Q: The target is the ubiquitin-like domain of Arabidopsis thaliana phosphatidylinositol 4-kinase gamma 4: TIMIYLTLPGSVIPMRVLESDSIESVKLRIQSYRGFVVRNQKLVFGGRELARSNSNMRDYGVSEGNILHLVLKLSDLQ

The starting antibody Fv, numbered sequentially along each chain, is: VH: QVQLVQSGAEVKKPGASVKVSCKASGYTFTNYDINWMRQAPGQGLEWMGWILSKSGLKTYADKFQGRVTFTLDTSISTAYMELSRLRSDDTAVYYCARPERGERYLLYWGQGTLVTVSS VL: DVVMTQSPLSLPVTLGQPASISCRSSQSLLDYDGDDMLHWYLQKPGQSPQLLIYLASNRASGVPDRFSGSGSGTDFTLKISRVEAEDVGVYYCMQDFQDPITFGQGTKLEIK

Co-folded model of the target and the binder:
């Protein structure tokens, strides 16, 4: 496992993940823990969106202690 | 050998502030967070929050929000916890601790710092 | 907040006899990857807490094999197969499934 840190306005979520976890699996885990719907989640690392849902954390160079930004699409209607 | 060495015991009056230091050695300080706990006499352990040594990102437990501040001096591998507006029920032993690699559970603990708040 | 409930809170044991401590959480501690985010600590008199068991069932380095952890989800047990004098202290379960990290109330083990 590795520890990553997800930042949001006003909070930080520490999360245990595997480097082999897919982006989709991480987003599902966030949904399970916090209730944020997967399609409303945008994960950003190093200024790049982790947009390929079936790629894994390692493919984007995510490793121990890295900080990712979680951006929520709170108004995804229309 | 990983070591966390805390500052010495403090006696404070109600309304004052206290700042406890936690000096780390034996590992790369910026690779790990530091957690703070306290334990009132005869009572259990209470988590106060954590700070990430790399960036200063931090979380305070709700009970302490507004009274506690975590800071760092990375040049000397030291974390600090400051608690303000002290009251008698803040009397406790305060601990810093570092987690295992890739985990949140606390593997290395400082020796504890007794803070006594009395009028 | 996840509430951690230990029983018993006081545990007098005859030297050489087994001991068992229960810990129950107010919600499942089972992580997405299948790990139970439950850990056990011992605080010996006058000392800082020390890790005994991590992820419900794994002994920390240097911990004798007479200590074992079991359970999953919400119910967890720490067992000592034969209590020795050095085992005296307060045992805490702790969850790190989510912030705030919370501890059980503690179980004080004494030799009677």
């Amino acid at each position: 496992t590795i520890m990553i840190y997800l930042t949001l306005p006003g909070s930080v979520i520490p999360m245990r993940v595997l480097e082999s976890d897919s982006i989709e699996s991480v987003k599902l885990r966030i949904q399970s823990y916090r209730g944020f719907v997967v399609r409303n989640q945008k994960l950003v690392f190093g200024g790049r969106e982790l947009a390929r849902s079936n790629s894994n954390m390692r493919d984007y160079g995510v490793s121990e202690g890295n900080i990712l930004h979680l951006v929520l699409k709170l108004s995804d209607l229309q | 050998q990983v070591q966390l060495v805390q500052s010495g015991a403090e006696v404070k009056k109600p309304g004052a502030s206290v700042k406890v230091s936690c000096k780390a050695s034996g590992y790369t300080f910026t690779n790990y967070d530091i957690n703070w706990m306290r334990q009132a006499p005869g009572q259990g352990l209470e988590w106060m929050g954590w700070i990430l040594s790399k960036s200063g990102l931090k979380t305070y437990a709700d009970k302490f929000q507004g009274r506690v501040t975590f800071t760092l001096d990375t040049s000397i591998s030291t974390a600090y916890m400051e608690l303000s507006r002290l009251r008698s029920d803040d009397t406790a032993v305060y601990y810093c601790a570092r987690p295992e690699r890739g985990e949140r559970y606390l593997l290395y603990w400082g020796q504890g710092t007794l803070v006594t708040v009395s009028s | 907040d996840v509430v951690m409930t230990q029983s018993p809170l006081s545990l007098p044991v005859t030297l050489g006899q087994p001991a068992s401590i229960s810990c129950r959480s107010s919600q499942s501690l089972l992580d997405y990857d299948g790990d139970d985010m439950l850990h056990w600590y011992l605080q010996k008199p006058g000392q800082s807490p020390q890790l005994l068991i991590y992820l419900a069932s794994n002994r920390a380095s240097g911990v004798p094999d007479r200590f074992s952890g079991s359970g999953s989800g919400t119910d967890f047990t720490l067992k000592i197969s034969r209590v020795e004098a050095e085992d005296v202290g307060v045992y805490y379960c702790m969850q790190d499934f989510q912030d705030p990290i919370t501890f059980g109330q503690g179980t004080k083990l004494e030799i009677k």

A: Every structure and outcome here is a computed prediction, not an experimental measurement.

Q: Do H:G102A in the heavy chain and L:D31R and L:D33E in the light chain disrupt association? The H:G102 backbone hydrogen-bonds to target T1 and E64, while L:D31 and L:D33 form salt bridges with target R16 and R29, respectively.

A: Yes, predicted association suffers, so the starting design remains the baseline. H:A102 rests against target T1 and I2, L:E33 switches to R16, and L:D35 and L:M37 lose their R16 contacts. L:R31 puts a positive charge beside that arginine, so repulsion probably contributes.

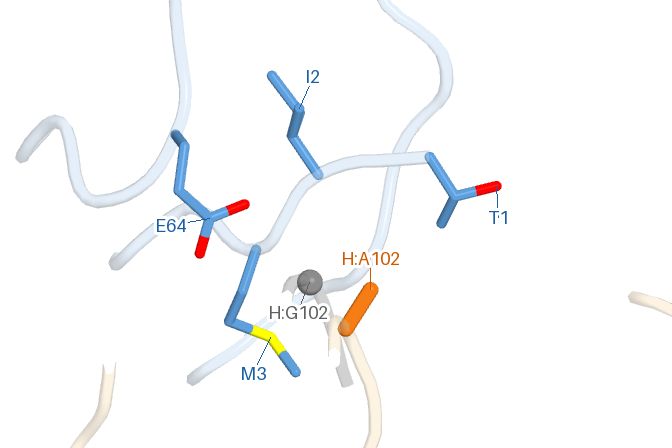
H:G102A, with the old residue gray, the new one orange, and target T1, I2, M3 and E64 blue. Each close-up shows one of several predicted models, with close polar atoms joined by dashes; the text counts only contacts that most of the models share.

Q: Is a candidate with H:D33V, H:K54R, H:R101E and H:R104T worse at binding than the baseline? H:D33 hydrogen-bonds to target Y5, H:K54 grazes N66, H:R101 grazes E64, and H:R104 lies against M3 and P14.

A: Yes, it is predicted to be worse. H:V33 contacts target Y5 and H:R54 bonds to the G65 backbone, but H:E101 brings like charge near E64 and H:T104 loses P14. Those costs may outweigh the gains.

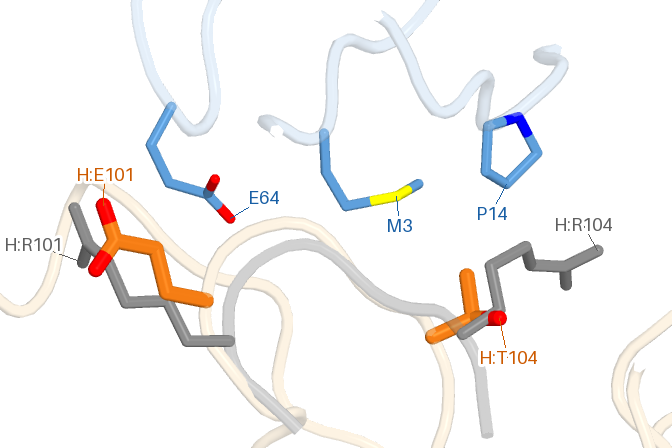
H:R104T and H:R101E with target M3, P14 and E64.

Q: Can you tell me whether H:L52Y, H:R104F and L:Y32F damage the interface? H:L52 sits against target Y5 and I67, H:R104 against M3 and P14, and L:Y32 against R29.

A: Yes, predicted binding suffers greatly. No reliable pose emerges, so crowding by the new heavy-chain rings is only a guess.

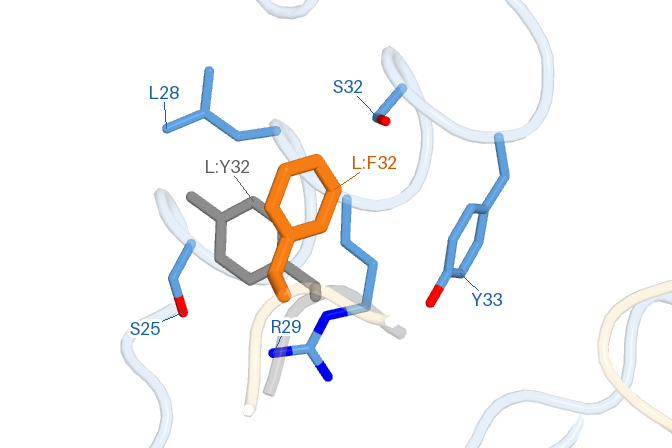
L:Y32F overlaid on the baseline pose, with target S25, L28, R29, S32 and Y33.

Q: What's the binding outcome of H:K54Y, H:R101I and H:G102K? The first two positions skim target N66 and E64, and the glycine backbone bonds to T1 and E64.

A: A large predicted reduction, with no dependable placement of the antibody. The H:G102 loop may need glycine's small size or flexibility.

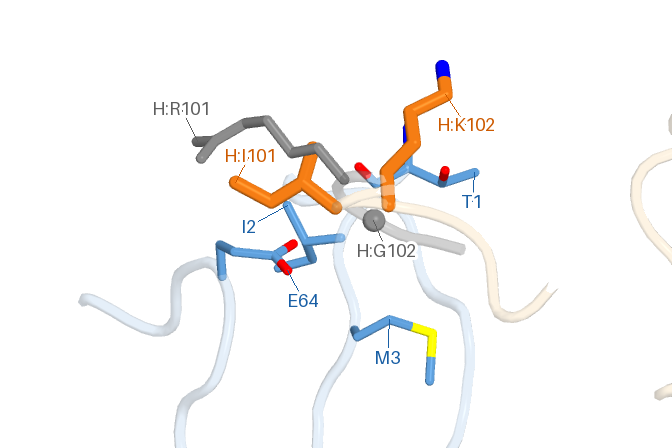
H:G102K and H:R101I overlaid on the baseline pose, with target T1, I2, M3 and E64.

Q: Do H:L52T and L:D35Y weaken binding? The leucine covers target Y5 and I67, and the aspartate pairs with R16.

A: Yes, modelled binding is far weaker, and the pose is uncertain. Shrinking a hydrophobic contact while removing a salt bridge could explain it.

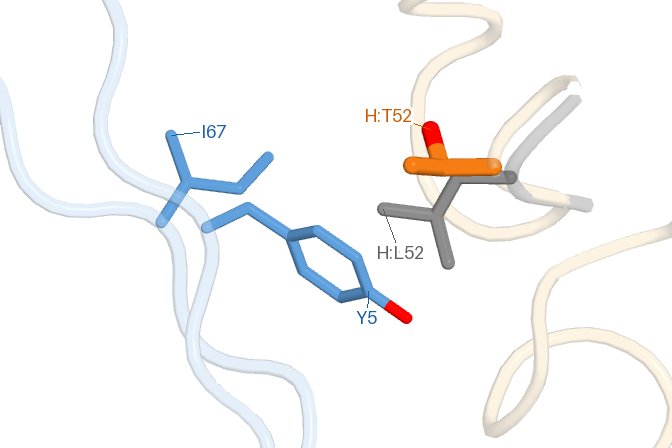
H:L52T with target Y5 and I67.

Q: Do H:D33T and L:D99E disrupt association? H:D33 hydrogen-bonds to target Y5, and L:D99 just brushes P14.

A: No, predicted association is promoted, and both substitutions enter the baseline. H:T33 nestles against target Y5, while L:E99 still only brushes P14. Threonine may be easier to bury than a charged aspartate, though neither substitution is tested alone.

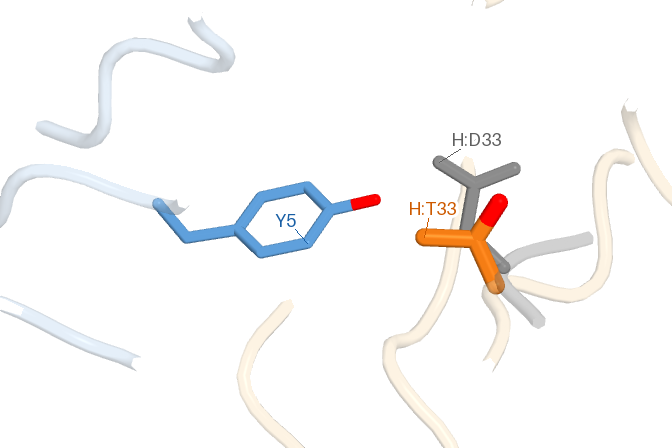
H:D33T with target Y5.

Q: Is the H:L52F, H:G102I and L:M37Q candidate worse than this baseline? H:L52 contacts target Y5 and I67, H:G102 bonds to T1 and E64, and L:M37 leans on R16.

A: Yes, it is predicted to be far worse. Without a trustworthy pose the cause is unclear, although both heavy-chain substitutions add bulk at existing contacts.

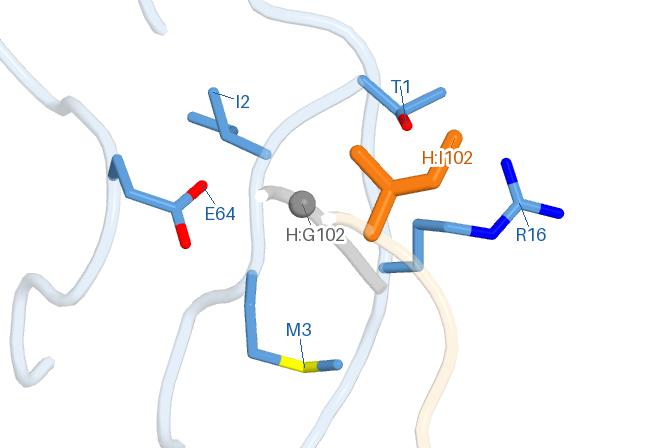
H:G102I with target T1, I2, M3, R16 and E64.

Q: Would H:L52I and L:Y32Q damage the interface? The leucine meets target Y5 and I67, and the tyrosine meets R29 and S32.

A: Yes, binding is expected to suffer badly, and no clear pose forms. Isoleucine's different branching may fit poorly, or the lost aromatic ring may matter.

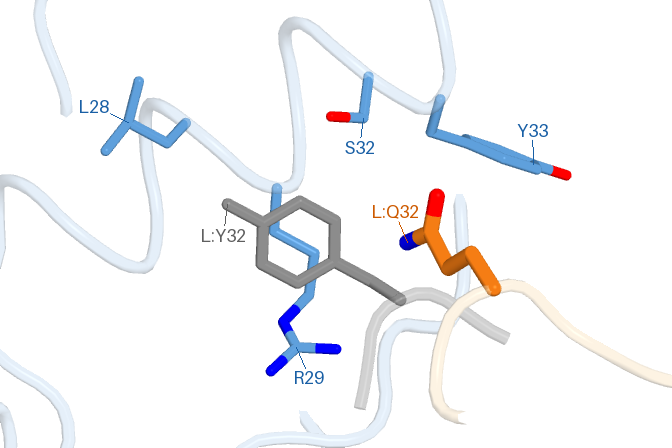
L:Y32Q with target L28, R29, S32 and Y33.

Q: What comes of H:Y32K, H:K54N, H:E103D and L:D35W? The first two positions lightly touch the target around E64. H:E103 hydrogen-bonds to T1 and, like L:D35, pairs with R16.

A: A reduction in predicted binding. The shorter H:D103 keeps its salt bridge but loses target T1, and L:W35 merely lies against R16. Those lost polar contacts plausibly contribute.

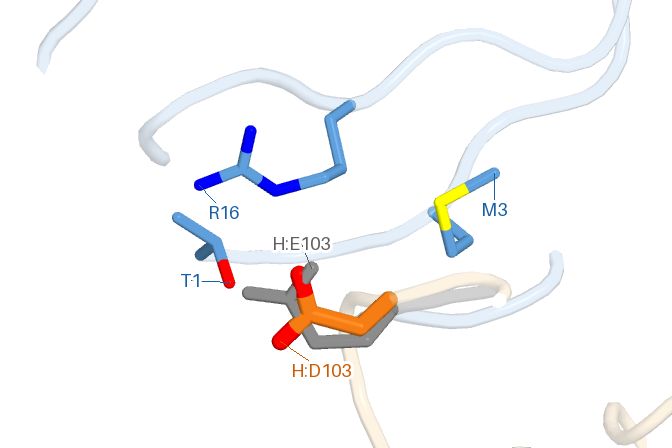
H:E103D with target T1, M3 and R16.

Q: Do H:T33N, L:D31E, L:G34D and L:E99D weaken binding? H:T33 rests on target Y5, L:D31 pairs with R16, L:G34 has no stable contact, and L:E99 grazes P14.

A: Yes, they are predicted to. H:N33 hydrogen-bonds to target Y5 and L:E31 keeps R16, but L:Y32 loses S32 and L:D33 loses its R29 salt bridge. That light-chain loop may shift, and replacing both earlier accepted substitutions could also cost something.

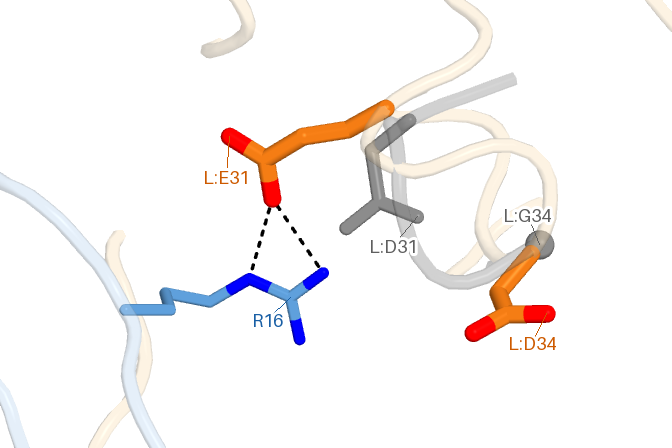
L:D31E and L:G34D with target R16.

Q: Do H:N31K, H:W50I and L:F97L disrupt association? H:N31 skims target E64 and G65, H:W50 spans Y5, V12 and P14, and L:F97 has no lasting contact in this baseline.

A: No, modelled association improves, and this candidate becomes the baseline. H:I50 keeps target P14, H:K54 gains I67 and a hydrogen bond to the G65 backbone, and H:T59 bonds to the V12 backbone. Some contacts with E64 and M3 disappear. The smaller H:I50 may let its loop settle closer, but the credit cannot be separated.

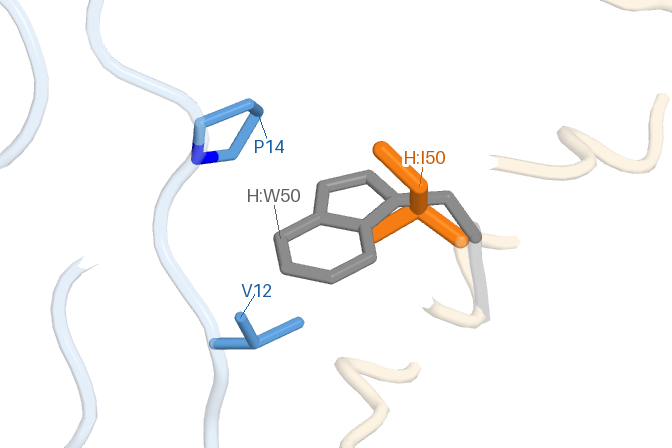
H:W50I with target V12 and P14, the earlier binder overlaid on the candidate's pose.

Q: Is the H:K58W, H:R104F and L:Y32M candidate worse at binding? H:K58 brushes target G10 through V12, H:R104 bonds to the P14 backbone and contacts Y33, and L:Y32 now meets S25 and L28.

A: Yes, far worse in the prediction, with no credible pose. Phenylalanine cannot supply arginine's side-chain hydrogen bonds, which may be part of the reason.

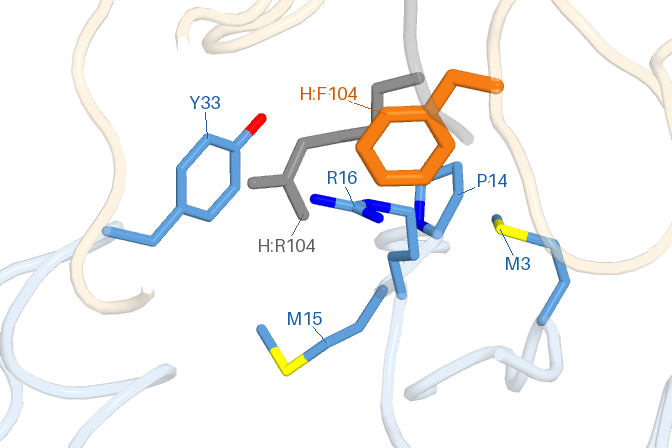
H:R104F with target M3, P14, M15, R16 and Y33.

Q: Can you say whether H:L57M, H:K58Y, H:T59I and L:L55Y damage the interface? H:L57 covers target T7, V12 and I67, and H:T59 contacts S11 and bonds to V12. H:K58 grazes G10 through V12, and L:L55 grazes R16.

A: Yes, computed binding suffers severely. The pose is too uncertain to show why, though losing the H:T59 hydroxyl or the H:L57 shape could matter.

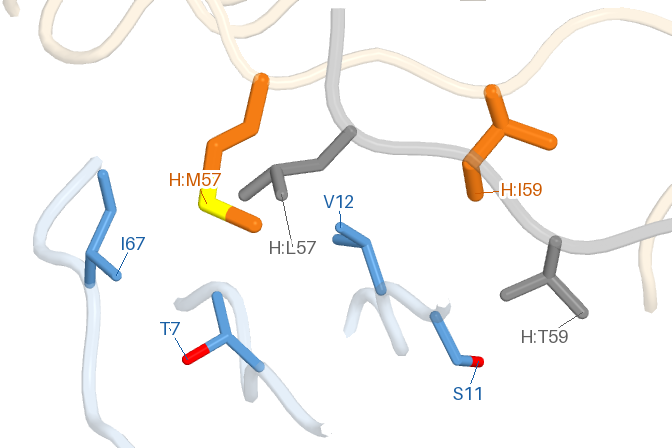
H:L57M and H:T59I with target T7, S11, V12 and I67.

Q: What's the outcome of H:K31N, H:S53A, H:S55G and H:K58Y? H:K31 faintly touches target Y5, as H:S55 does I67 and H:K58 does G10 through V12. H:S53 has no consistent contact.

A: A predicted improvement, so all four carry forward, restoring H:N31. H:Y58 makes a backbone-to-backbone hydrogen bond with target V12, and L:Y32 regains R29. H:A53 and H:G55 make no stable contact, so the benefit may come from loop shape. H:K58Y also appears in the preceding candidate, so it guarantees nothing.

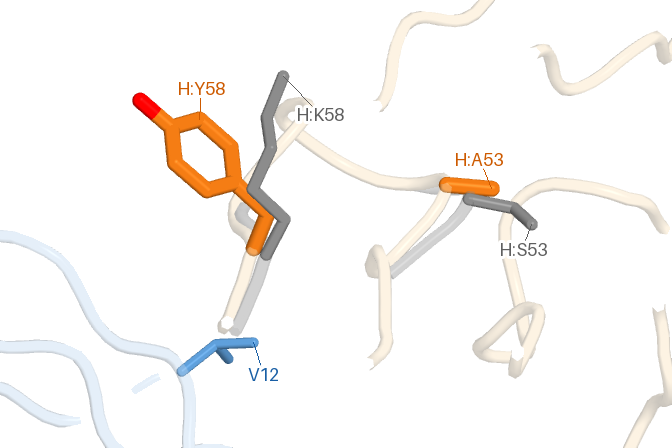
H:K58Y and H:S53A with target V12.

Q: Do H:L57I, L:D33P and L:L97D weaken binding? H:L57 contacts target V12 and I67, L:D33 pairs with R29 while lying near the like-charged D21, and L:L97 skims S32 and Y33.

A: Yes, predicted binding falls sharply. H:I57 trades target I67 for T7, and L:P33 cannot pair with R29. H:Y58 also loses its V12 bond and L:D31 its R16 salt bridge, suggesting that both chains loosen their hold.

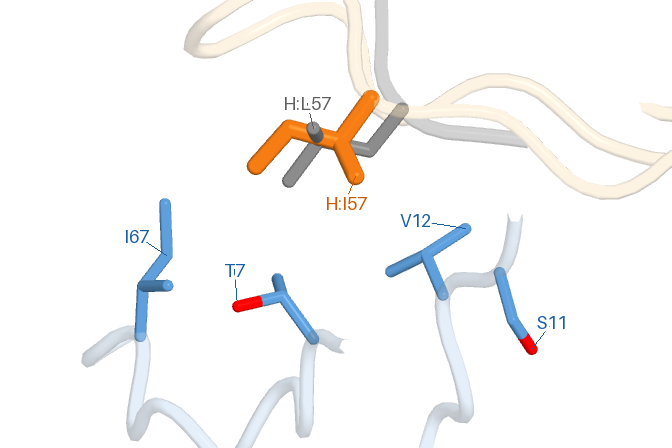
H:L57I with target T7, S11, V12 and I67.

Q: Which design is best overall?

A: The one carrying H:D33T, H:W50I, H:S53A, H:S55G, H:K58Y, L:F97L and L:D99E. It has a confidently modelled interface and is predicted to bind far better than the start: VH: QVQLVQSGAEVKKPGASVKVSCKASGYTFTNYTINWMRQAPGQGLEWMGIILAKGGLYTYADKFQGRVTFTLDTSISTAYMELSRLRSDDTAVYYCARPERGERYLLYWGQGTLVTVSS VL: DVVMTQSPLSLPVTLGQPASISCRSSQSLLDYDGDDMLHWYLQKPGQSPQLLIYLASNRASGVPDRFSGSGSGTDFTLKISRVEAEDVGVYYCMQDLQEPITFGQGTKLEIK

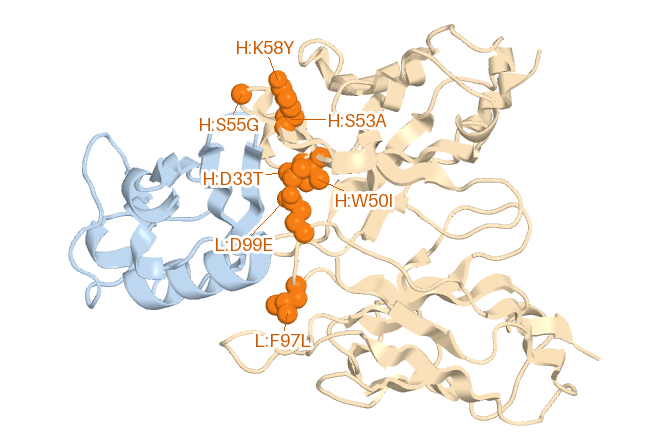
The final complex, with the target pale blue, the binder pale orange, and side chains that differ from the start as orange spheres.

Q: What does this target want from a binder?

A: The predictions favor moderately sized, uncharged side chains over target Y5, V12, P14 and I67, supplied by H:T33, H:I50, H:L52 and H:L57. Around these, they favor hydrogen bonds to the target's backbone: H:K54 to G65, H:Y58 and H:T59 to V12, and H:R104 to P14.

They also favor acids facing the target's arginines, with H:E103, L:D31 and L:D35 at R16, L:D31 and L:D33 at R29, and L:E99 at R34. L:M37 and the aromatic L:Y32 add packing nearby.

They argue against positive charge beside target R16, stripping away those acids, or enlarging H:G102. Every candidate replacing H:L52, H:L57, H:R104 or L:Y32 also fares worse, even with similar side chains. Because the substitutions always come in groups, each of these preferences remains an inference.